# Redesigning an antibody against cytochrome-b5 reductase

The starting design is an antibody Fv that sits on a plant cytochrome-b5 reductase, possibly a single domain of it. Its long heavy-chain CDR3 lies along a target strand, while the light chain covers a short helix and nearby loops.

Target sequence: NVPNTPCVFLGCLDPEKFKDFKLVKRTQLSHNVAKFKFALPTPTSVLGLPIGQHISCRGKDSLNEDVVKPYTPTTLDSDVGYFELVIKMYPQGRMSQHFQVMCEGDYLAVKGPK

Starting design: VH: QVQLQESGPGLVKPSETLSLTCTVSGGSDSISDSHWGWIRQPPGKGLEWIGSILDSESTYYNPSLKSRVTISVDTSKNQFSLKMNSMTAADTAVYYCARRRVARSLESGVPMGPAIQYWGQGTLVTVSS VL: QSALTQPPSVSGAPGQRVAISCTGSSAFTGDFMVVHWYQQLPRTAPKLLIYGNKNRSSGVPDRFSGSQSGTSASLVITGLQPEDEADYFCQSYDHSLKVTVFGTGTKVTVL

The two are predicted to dock like this:
Amino acid sequence: NVPNTPCVFLGCLDPEKFKDFKLVKRTQLSHNVAKFKFALPTPTSVLGLPIGQHISCRGKDSLNEDVVKPYTPTTLDSDVGYFELVIKMYPQGRMSQHFQVMCEGDYLAVKGPK
Amino acid sequence: QVQLQESGPGLVKPSETLSLTCTVSGGSDSISDSHWGWIRQPPGKGLEWIGSILDSESTYYNPSLKSRVTISVDTSKNQFSLKMNSMTAADTAVYYCARRRVARSLESGVPMGPAIQYWGQGTLVTVSS
Amino acid sequence: QSALTQPPSVSGAPGQRVAISCTGSSAFTGDFMVVHWYQQLPRTAPKLLIYGNKNRSSGVPDRFSGSQSGTSASLVITGLQPEDEADYFCQSYDHSLKVTVFGTGTKVTVL
């Protein structure tokens, strides 16, 4: 899987299409909270998310049905090369069910900004 | 379709180092873009995860074995390897190489998490004088 | 410490229903234990049967089903067939320690 274009200057997001970003580090903060670090295509790439806006993440719930939910990264575009989400996961949350099974090396579909 | 084939010695002397290689064929994924692992099963007993390597660089080891185990990748030969030092009779087992499917997008497959989709046939390693 | 416990054996006559439990400690993010199941026929490598608690691998008959509640998961085989005689292992993952954990294994005997 290959990113559409290098995103050093324009940001890595597309408001019209989901793009895949690789999970490079999952850090459990508690039994139900984890920090998910995602790599951008190059170490100098920026996500392209203005302050005050969010991204849409797409995943599969435990019934293998699509779910889309908004998230705001804890990182800023000044954090080049990556973005991070800190997520509290709920058993009944459909997108939480997706994040629960993600391991390092898996990809997350992301669209934005919104 | 991914195929995995273990190779290496079937007999190892106590205190020596086991060296096994898994040759990967038939898949569309690069060996360096995937998550590869080793699992063992003593005769008549259960499965024990040994460790894994992601993207040819990040290693994850069973804490009980970590001091004796090294997993590595040779991308030029499309192979990954297990070395286990200081073998004892308790290490006699069938050793499997394995591949975890990496989820690349929603359309490329259902998330399997850390499930192990592909297994080699296994190779028996006996530790004996 | 992460552990997955299974009954050592279960048995049933052809056509009957058997269930295999897989019970984990709270280390598996308690509320969310996610379990995968493997079938190991005699003298063969394990084969992924069920992943993500209830999703069947390609080619697995619908008489195999999985479920999960709390720190426990279950594999159910209905319409038991002679070819189902095998060892079955559950598996989960501890995201804090980043370790894969297999269950203790259950031998299914078809009477």
């Amino acid at each position: 899987n290959v990113p559409n274009t290098p995103c050093v200057f324009l940001g890595c997001l597309d408001p019209e299409k989901f793009k895949d970003f690789k999970l490079v580090k999952r850090t459990q903060l508690s039994h139900n909270v984890a920090k998910f670090k995602f790599a951008l295509p190059t170490p100098t790439s920026v996500l392209g998310l203005p302050i005050g806006q969010h991204i849409s993440c797409r995943g599969k719930d435990s019934l293998n049905e699509d779910v889309v939910k908004p998230y705001t990264p804890t990182t800023l575009d000044s954090d080049v090369g990556y973005f991070e989400l800190v997520i509290k996961m709920y058993p009944q949350g459909r997108m939480s069910q997706h994040f629960q099974v993600m391991c390092e090396g898996d990809y997350l579909a992301v669209k934005g900004p919104k | 379709q991914v195929q995995l084939q273990e190779s290496g010695p079937g007999l190892v002397k106590p205190s020596e180092t086991l060296s096994l290689t898994c040759t990967v064929s038939g898949g569309s994924d690069s060996i360096s873009d995937s998550h590869w692992g080793w699992i063992r099963q003593p005769p008549g007993k259960g499965l024990e995860w040994i460790g894994s390597i992601l993207d040819s660089e990040s290693t994850y080891y069973n804490p009980s074995l970590k001091s004796r185990v090294t997993i590595s990748v040779d991308t030029s030969k499309n192979q990954f390897s297990l070395k286990m030092n200081s073998m004892t009779a308790a290490d006699t087992a069938v050793y499997y190489c394995a591949r975890r499917r990496v989820a690349r997008s929603l359309e490329s497959g259902v998330p399997m998490g850390p499930a192990i989709q592909y297994w080699g046939q296994g190779t028996l390693v006996t530790v004996s004088s | 410490q992460s552990a997955l416990t299974q009954p050592p054996s279960v048995s049933g006559a052809p056509g009957q229903r058997v269930a295999i439990s897989c019970t984990g400690s709270s280390a598996f993010t308690g509320d969310f234990m996610v379990v995968h199941w493997y079938q190991q026929l005699p003298r063969t490598a394990p084969k992924l049967l069920i992943y993500g608690n209830k999703n069947r691998s390609s080619g697995v008959p619908d008489r195999f089903s999985g479920s999960q509640s709390g720190t426990s998961a279950s594999l159910v085989i209905t319409g038991l067939q002679p070819e189902d005689e095998a060892d079955y292992f559950c598996q989960s993952y501890d995201h804090s320690l980043k370790v894969t954990v297999f269950g203790t294994g259950t031998k299914v005997t078809v009477l």

All structures here are models, and their binding effects are predicted rather than measured. Numbering is sequential along each chain. Binder residues are labelled heavy-chain or light-chain, and all others belong to the target.

Heavy-chain Ala103 makes backbone hydrogen bonds with target Asp106 and Tyr107, and heavy-chain Arg100 forms a salt bridge with Asp106. Light-chain Phe32 rests against Met89, Tyr90 and Pro91. Each new design builds on the working design, the best so far, and is compared with it.

## Light-chain p.Thr29Gln + p.His95Gln

Light-chain Thr29 grazes target His31, while light-chain His95 hydrogen-bonds to Arg26 and the Gln100 backbone.

Benchmarked against the starting design, this variant ranks far lower for predicted binding and has no reliable pose. Glutamine may be a poor substitute for the histidine ring, though either replacement could be responsible.

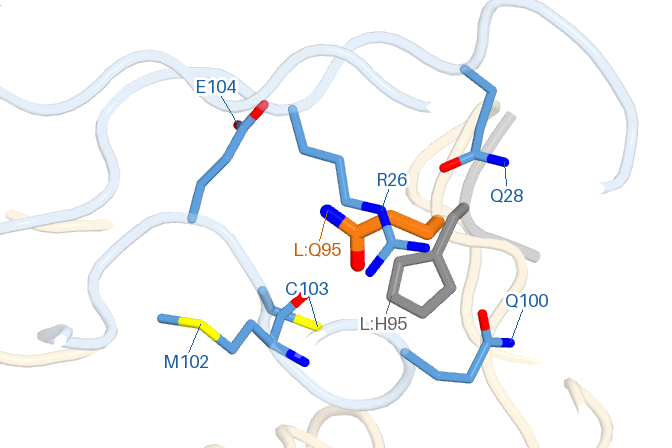
Light-chain p.His95Gln overlaid on the earlier pose near target Arg26 and Gln100, with the old side chain gray, the new one orange and target residues blue. Dashes in these pictures mark polar contacts in a single prediction; the text counts only contacts that most of the models share.

## Heavy-chain p.Leu106Thr + light-chain p.Thr29Ile + p.Lys54Arg + p.His95Phe

Light-chain Thr29 and His95 change again, along with heavy-chain Leu106, which brushes Arg58, and light-chain Lys54, which lies against Ser62.

What these replacements produce is essentially unaltered predicted binding. Light-chain Phe95 packs against Arg26, Val101 and Cys103, perhaps making up for the lost hydrogen bonds. The other new residues make little or no contact.

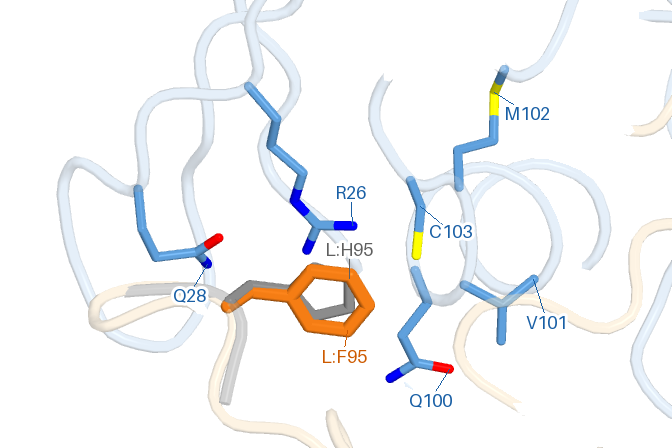
Light-chain p.His95Phe beside target Arg26, Val101 and Cys103.

## Heavy-chain p.Asp55Ser + light-chain p.Asp31Glu + p.Phe32Leu + p.Tyr93Gln

Heavy-chain Asp55 forms a salt bridge with Lys22. Light-chain Asp31 and Phe32 share target Pro91, and light-chain Tyr93 touches Cys103.

Predicted affinity after these replacements: sharply reduced, with no dependable pose. Removing a charge pair and two aromatic rings together may simply cost too much.

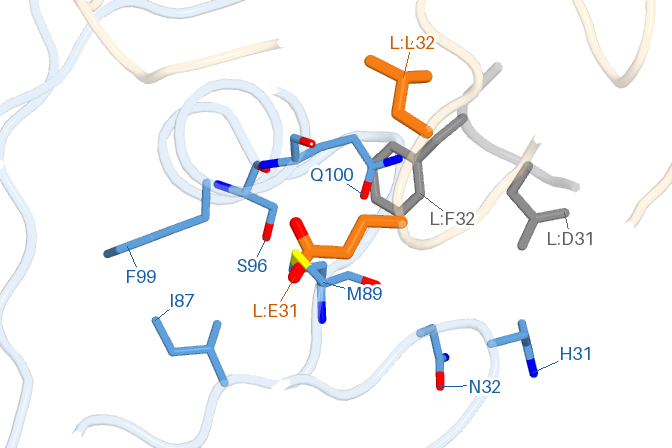
Light-chain p.Asp31Glu + p.Phe32Leu overlaid on the earlier pose near target His31, Asn32 and Met89.

## Heavy-chain p.Asp55Tyr + p.Val102Arg + p.Ala103Leu + light-chain p.Lys98Trp

Heavy-chain Asp55 pairs with Lys22, and heavy-chain Val102 and Ala103 lie along the Asp106–Tyr107 strand. Light-chain Lys98 pairs with Glu104.

Against the working design, this one ranks much lower for predicted binding, and its placement is uncertain. Every replacement adds bulk and two remove salt-bridge partners, so no single cause stands out.

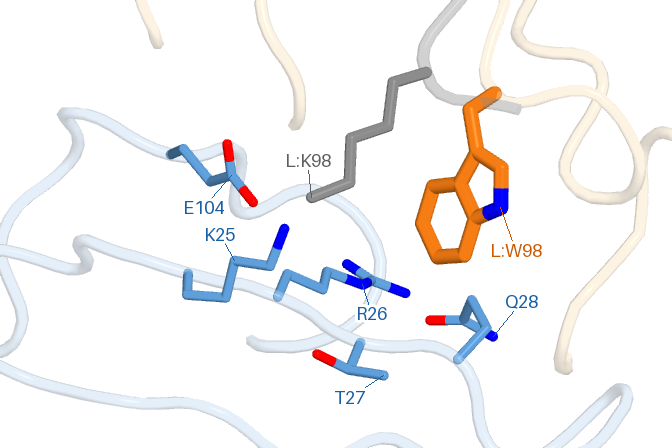
Light-chain p.Lys98Trp overlaid on the earlier pose near target Lys25, Arg26 and Glu104.

## Heavy-chain p.Leu54Met + p.Arg104Lys + p.Leu106Phe + light-chain p.Lys54Asp

Heavy-chain Leu54 covers Glu104 and Gly105, heavy-chain Arg104 rests on Tyr107, and heavy-chain Leu106 skims Arg58. Light-chain Lys54 meets Ser62.

The result is weaker predicted binding. Heavy-chain Phe106 reaches Asp20 and Ala109, but heavy-chain Lys104 only grazes Tyr107 and heavy-chain Ala103 loses its backbone bonds. The new packing may come at the expense of the loop's fit along the strand.

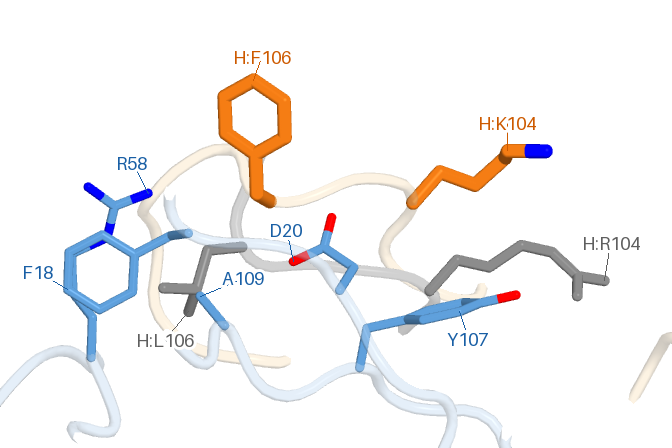
Heavy-chain p.Arg104Lys + p.Leu106Phe near target Asp20, Tyr107 and Ala109, with the old binder overlaid on the new pose.

## Heavy-chain p.Asp55Tyr + p.Ala103Glu

The old residues supply the Lys22 salt bridge and the backbone bonds to Asp106 and Tyr107, respectively.

Modelled affinity after this pair: greatly reduced, with no trustworthy pose. Tyrosine cannot complement the lysine's charge, and a glutamate beside Asp106 would plausibly be repelled.

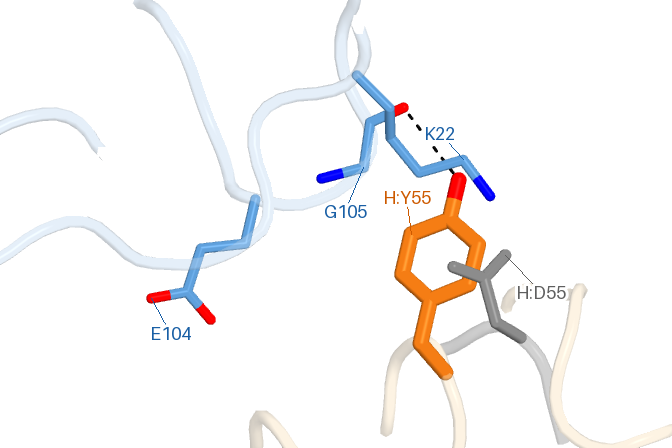
Heavy-chain p.Asp55Tyr near target Lys22, Glu104 and Gly105.

## Heavy-chain p.Tyr60Phe + p.Val102Asp + p.Gly113Leu + light-chain p.Lys54Arg

Heavy-chain Tyr60 hydrogen-bonds to Glu104, heavy-chain Val102 packs against Tyr107, and heavy-chain Gly113 skims Val101 and Cys103. Light-chain Lys54 touches Ser62.

Set beside the working design, this variant ranks far lower for predicted binding. The pose shifts, heavy-chain Phe60 and Asp102 find no steady partner, and the heavy-chain Ala103 bonds disappear. Light-chain Arg54 bonds to Ser62 and heavy-chain Leu113 meets Val101, apparently too little compensation. An acid probably fits poorly where valine covered an aromatic ring.

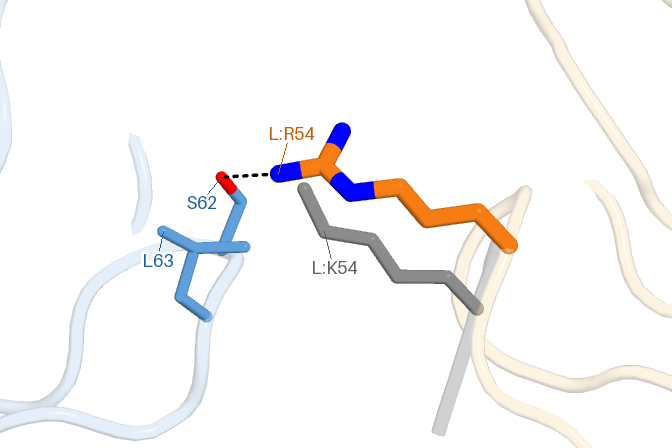
Light-chain p.Lys54Arg beside target Ser62 and Leu63.

## Heavy-chain p.His35Arg + p.Gly109Glu

Heavy-chain His35 only just reaches Glu104, and heavy-chain Gly109 has no steady contact.

This pair produces tighter predicted binding and becomes the working design. The longer heavy-chain Arg35 hydrogen-bonds to the Glu104 backbone, while heavy-chain Glu109 grazes Lys60. Heavy-chain Ser105 gains bonds to His98 and Tyr107, although heavy-chain Tyr60 loses its bond to Glu104. Both new charges complement their neighbours, so either may contribute.

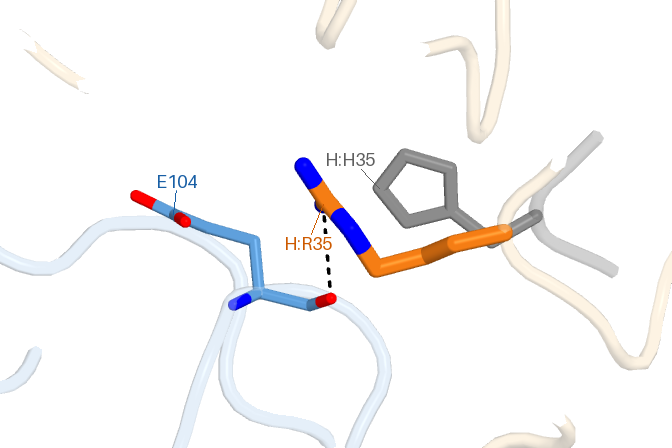
Heavy-chain p.His35Arg beside target Glu104.

## Heavy-chain p.Leu106Thr + light-chain p.Met33Leu

Heavy-chain Leu106 now packs against Phe18, Lys19 and Asp20. Light-chain Met33 has no lasting contact.

Expected affinity after these replacements: about the same. Heavy-chain Thr106 gives up Phe18 but adds a hydrogen bond to Asp20, and light-chain Leu33 stays uninvolved. The heavy-chain Ala103 backbone bonds vanish too, so other contacts can apparently stand in for them.

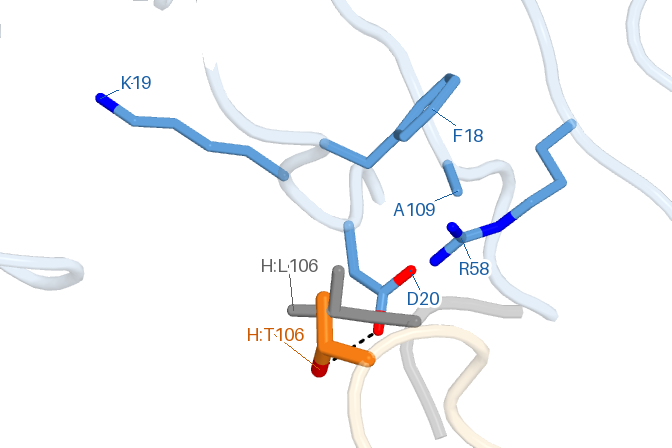
Heavy-chain p.Leu106Thr near target Phe18, Lys19 and Asp20.

## Heavy-chain p.Ser30Ile + p.Ala103Ser + p.Leu106Thr + p.Glu109Gly

On the heavy chain, Ser30 has no steady partner, Ala103 bonds to the target strand, Leu106 covers target Phe18 to Asp20, and Glu109 brushes target Lys60.

Compared with the working design, this one ranks lower for predicted binding. Heavy-chain Ser103 keeps the backbone bonds, but heavy-chain Thr106 scarcely reaches Asp20. Since that threonine was tolerated before, the other replacements are likelier causes, including the return to a flexible, uncharged glycine.

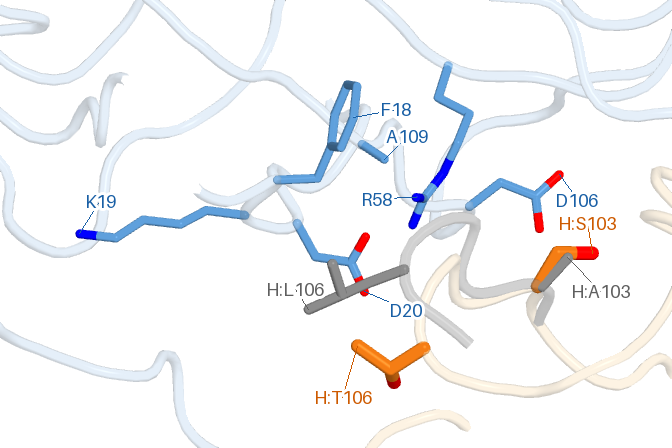
Heavy-chain p.Ala103Ser + p.Leu106Thr near target Asp20 and Asp106.

## Heavy-chain p.Ala103Pro + light-chain p.His95Phe

Heavy-chain Ala103 bonds to Asp106 and Tyr107, and light-chain His95 to Arg26 and Gln100.

These replacements yield weaker modelled binding. Heavy-chain Pro103 merely brushes Asp106, while light-chain Phe95 packs against Arg26 and Val101 to Cys103. The phenylalanine was tolerated earlier, so suspicion falls on proline, which lacks a backbone NH and constrains the loop.

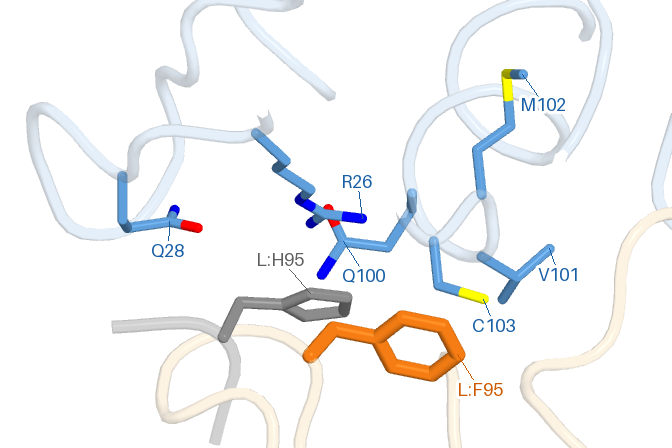
Light-chain p.His95Phe near target Arg26, Val101, Met102 and Cys103.

## Heavy-chain p.Ser108Ala + light-chain p.Phe32Leu + p.Tyr51Gln + p.Lys98Thr

Heavy-chain Ser108 skims Lys60 and Asp66. Light-chain Phe32 covers Met89 to Pro91, light-chain Tyr51 bonds to Asn64, and light-chain Lys98 pairs with Glu104.

Predicted affinity after this set: roughly unchanged. Light-chain Leu32 retains Pro91 and a backbone bond to Gln100, while the other replaced positions lose contact. Those interactions seem dispensable here, perhaps helped by heavy-chain Tyr60 bonding to Glu104 again.

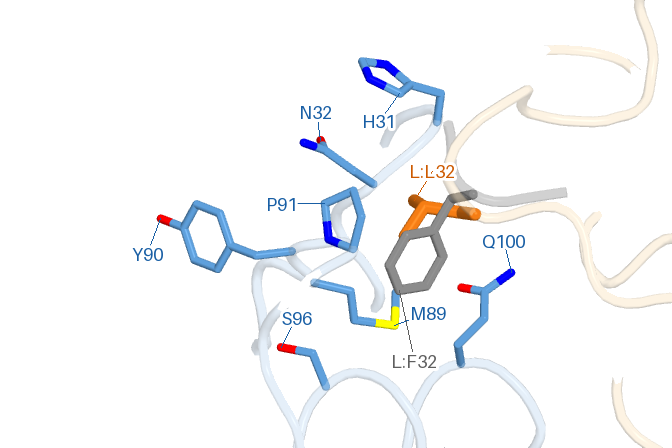
Light-chain p.Phe32Leu near target Asn32, Pro91 and Gln100.

## Heavy-chain p.Glu107His + light-chain p.Phe32Gly

Heavy-chain Glu107 grazes Asp20. Light-chain Phe32 spreads across Met89, Tyr90, Pro91, Ser96 and Gln100.

This design ranks about level with the working design for predicted binding. Heavy-chain His107 makes no steady contact, and light-chain Gly32 keeps only the backbone bond to Gln100. The contacts do not explain why losing so much packing costs so little.

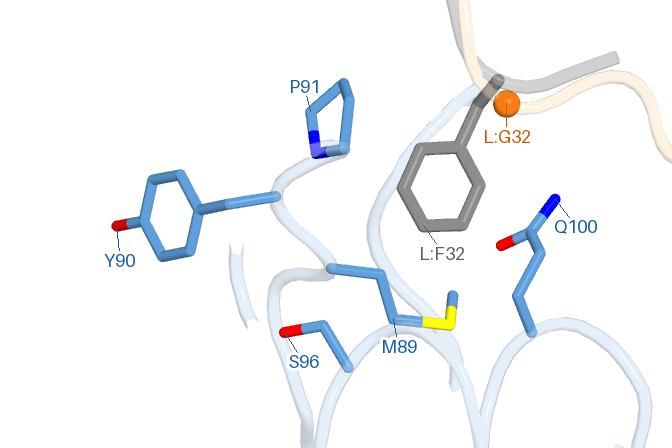
Light-chain p.Phe32Gly near target Met89, Tyr90, Pro91 and Gln100.

## Heavy-chain p.Leu54Phe + p.Ser108Glu + light-chain p.Phe32Leu + p.His95Gly

Heavy-chain Leu54 touches Gly105, and heavy-chain Ser108 skims Lys60 and Asp66. Light-chain Phe32 and His95 both bond to Gln100.

Together, these give much weaker predicted binding. Heavy-chain Phe54 adds Glu104 contact, but heavy-chain Glu108 finds no partner and both light-chain positions release Gln100. Light-chain Gly95 keeps just a backbone bond to Arg26. Because light-chain Leu32 was tolerated before, losing the histidine ring is a plausible contributor.

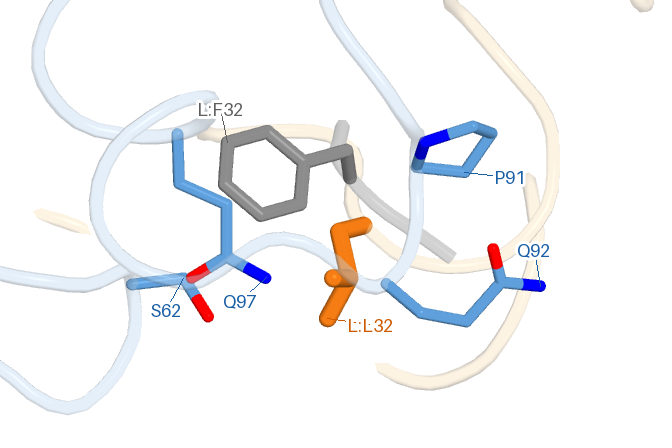
Light-chain p.Phe32Leu near target Pro91 and Gln97, with the old binder overlaid on the new pose.

## Heavy-chain p.Gly113Trp + light-chain p.Asn55Leu + p.Ser96Ile + p.Lys98Arg

Heavy-chain Gly113 makes a backbone bond with Val101. Light-chain Asn55 bonds to Ser62 and Asn64, light-chain Ser96 grazes Gln28, and light-chain Lys98 pairs with Glu104.

Computed affinity after these replacements: improved, making this the working design. Heavy-chain Trp113 bonds to the Asp61 backbone and packs against Asp61, Ser62, Gln97 and Val101. Light-chain Leu55 covers Leu63 and Asn64, and light-chain Ile96 rests on Gln28. Light-chain Arg98 keeps the Glu104 salt bridge, now joined by heavy-chain Arg35. Broader packing probably helps, though no replacement is tested alone.

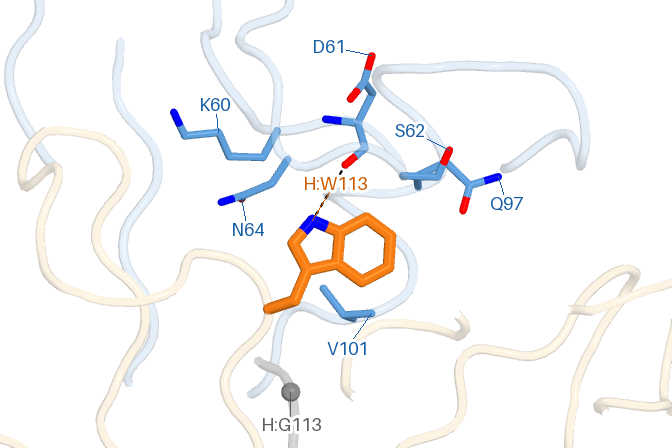
Heavy-chain p.Gly113Trp near target Asp61, Ser62, Gln97 and Val101, with the old binder overlaid on the new pose.

## What this target wants

The best design overall carries heavy-chain p.His35Arg + p.Gly109Glu + p.Gly113Trp and light-chain p.Asn55Leu + p.Ser96Ile + p.Lys98Arg. Its interface is confidently modelled, and it is predicted to bind better than the start.

Final design: VH: QVQLQESGPGLVKPSETLSLTCTVSGGSDSISDSRWGWIRQPPGKGLEWIGSILDSESTYYNPSLKSRVTISVDTSKNQFSLKMNSMTAADTAVYYCARRRVARSLESEVPMWPAIQYWGQGTLVTVSS VL: QSALTQPPSVSGAPGQRVAISCTGSSAFTGDFMVVHWYQQLPRTAPKLLIYGNKLRSSGVPDRFSGSQSGTSASLVITGLQPEDEADYFCQSYDHILRVTVFGTGTKVTVL

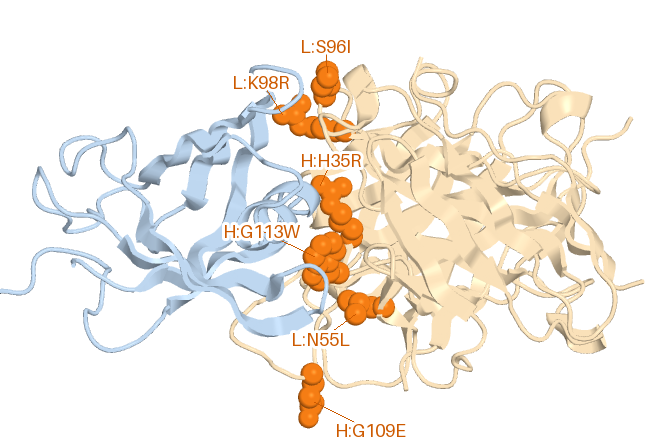
The final complex, with the target pale blue, the binder pale orange and side chains that differ from the start as orange spheres.

The predictions favor positive charge facing target Glu104 and Asp106, supplied by heavy-chain Arg35 and Arg100. Along the Asp106–Tyr107 strand, they favor hydrophobic valine at heavy-chain 102 and small alanine at 103. Light-chain 95 appears to want a ring against Arg26, either histidine or phenylalanine.

Added packing from heavy-chain Trp113 and light-chain Leu55 and Ile96 is favored as a group, together with light-chain Arg98. Light-chain 32 and 98 and heavy-chain 106 can tolerate smaller side chains despite their contacts.

The predictions argue against acids at heavy-chain 102 or 103, bulk or proline at 103, and replacing heavy-chain Asp55, although its salt bridge is not among the final contacts. Each warning comes from combined replacements and remains an inference.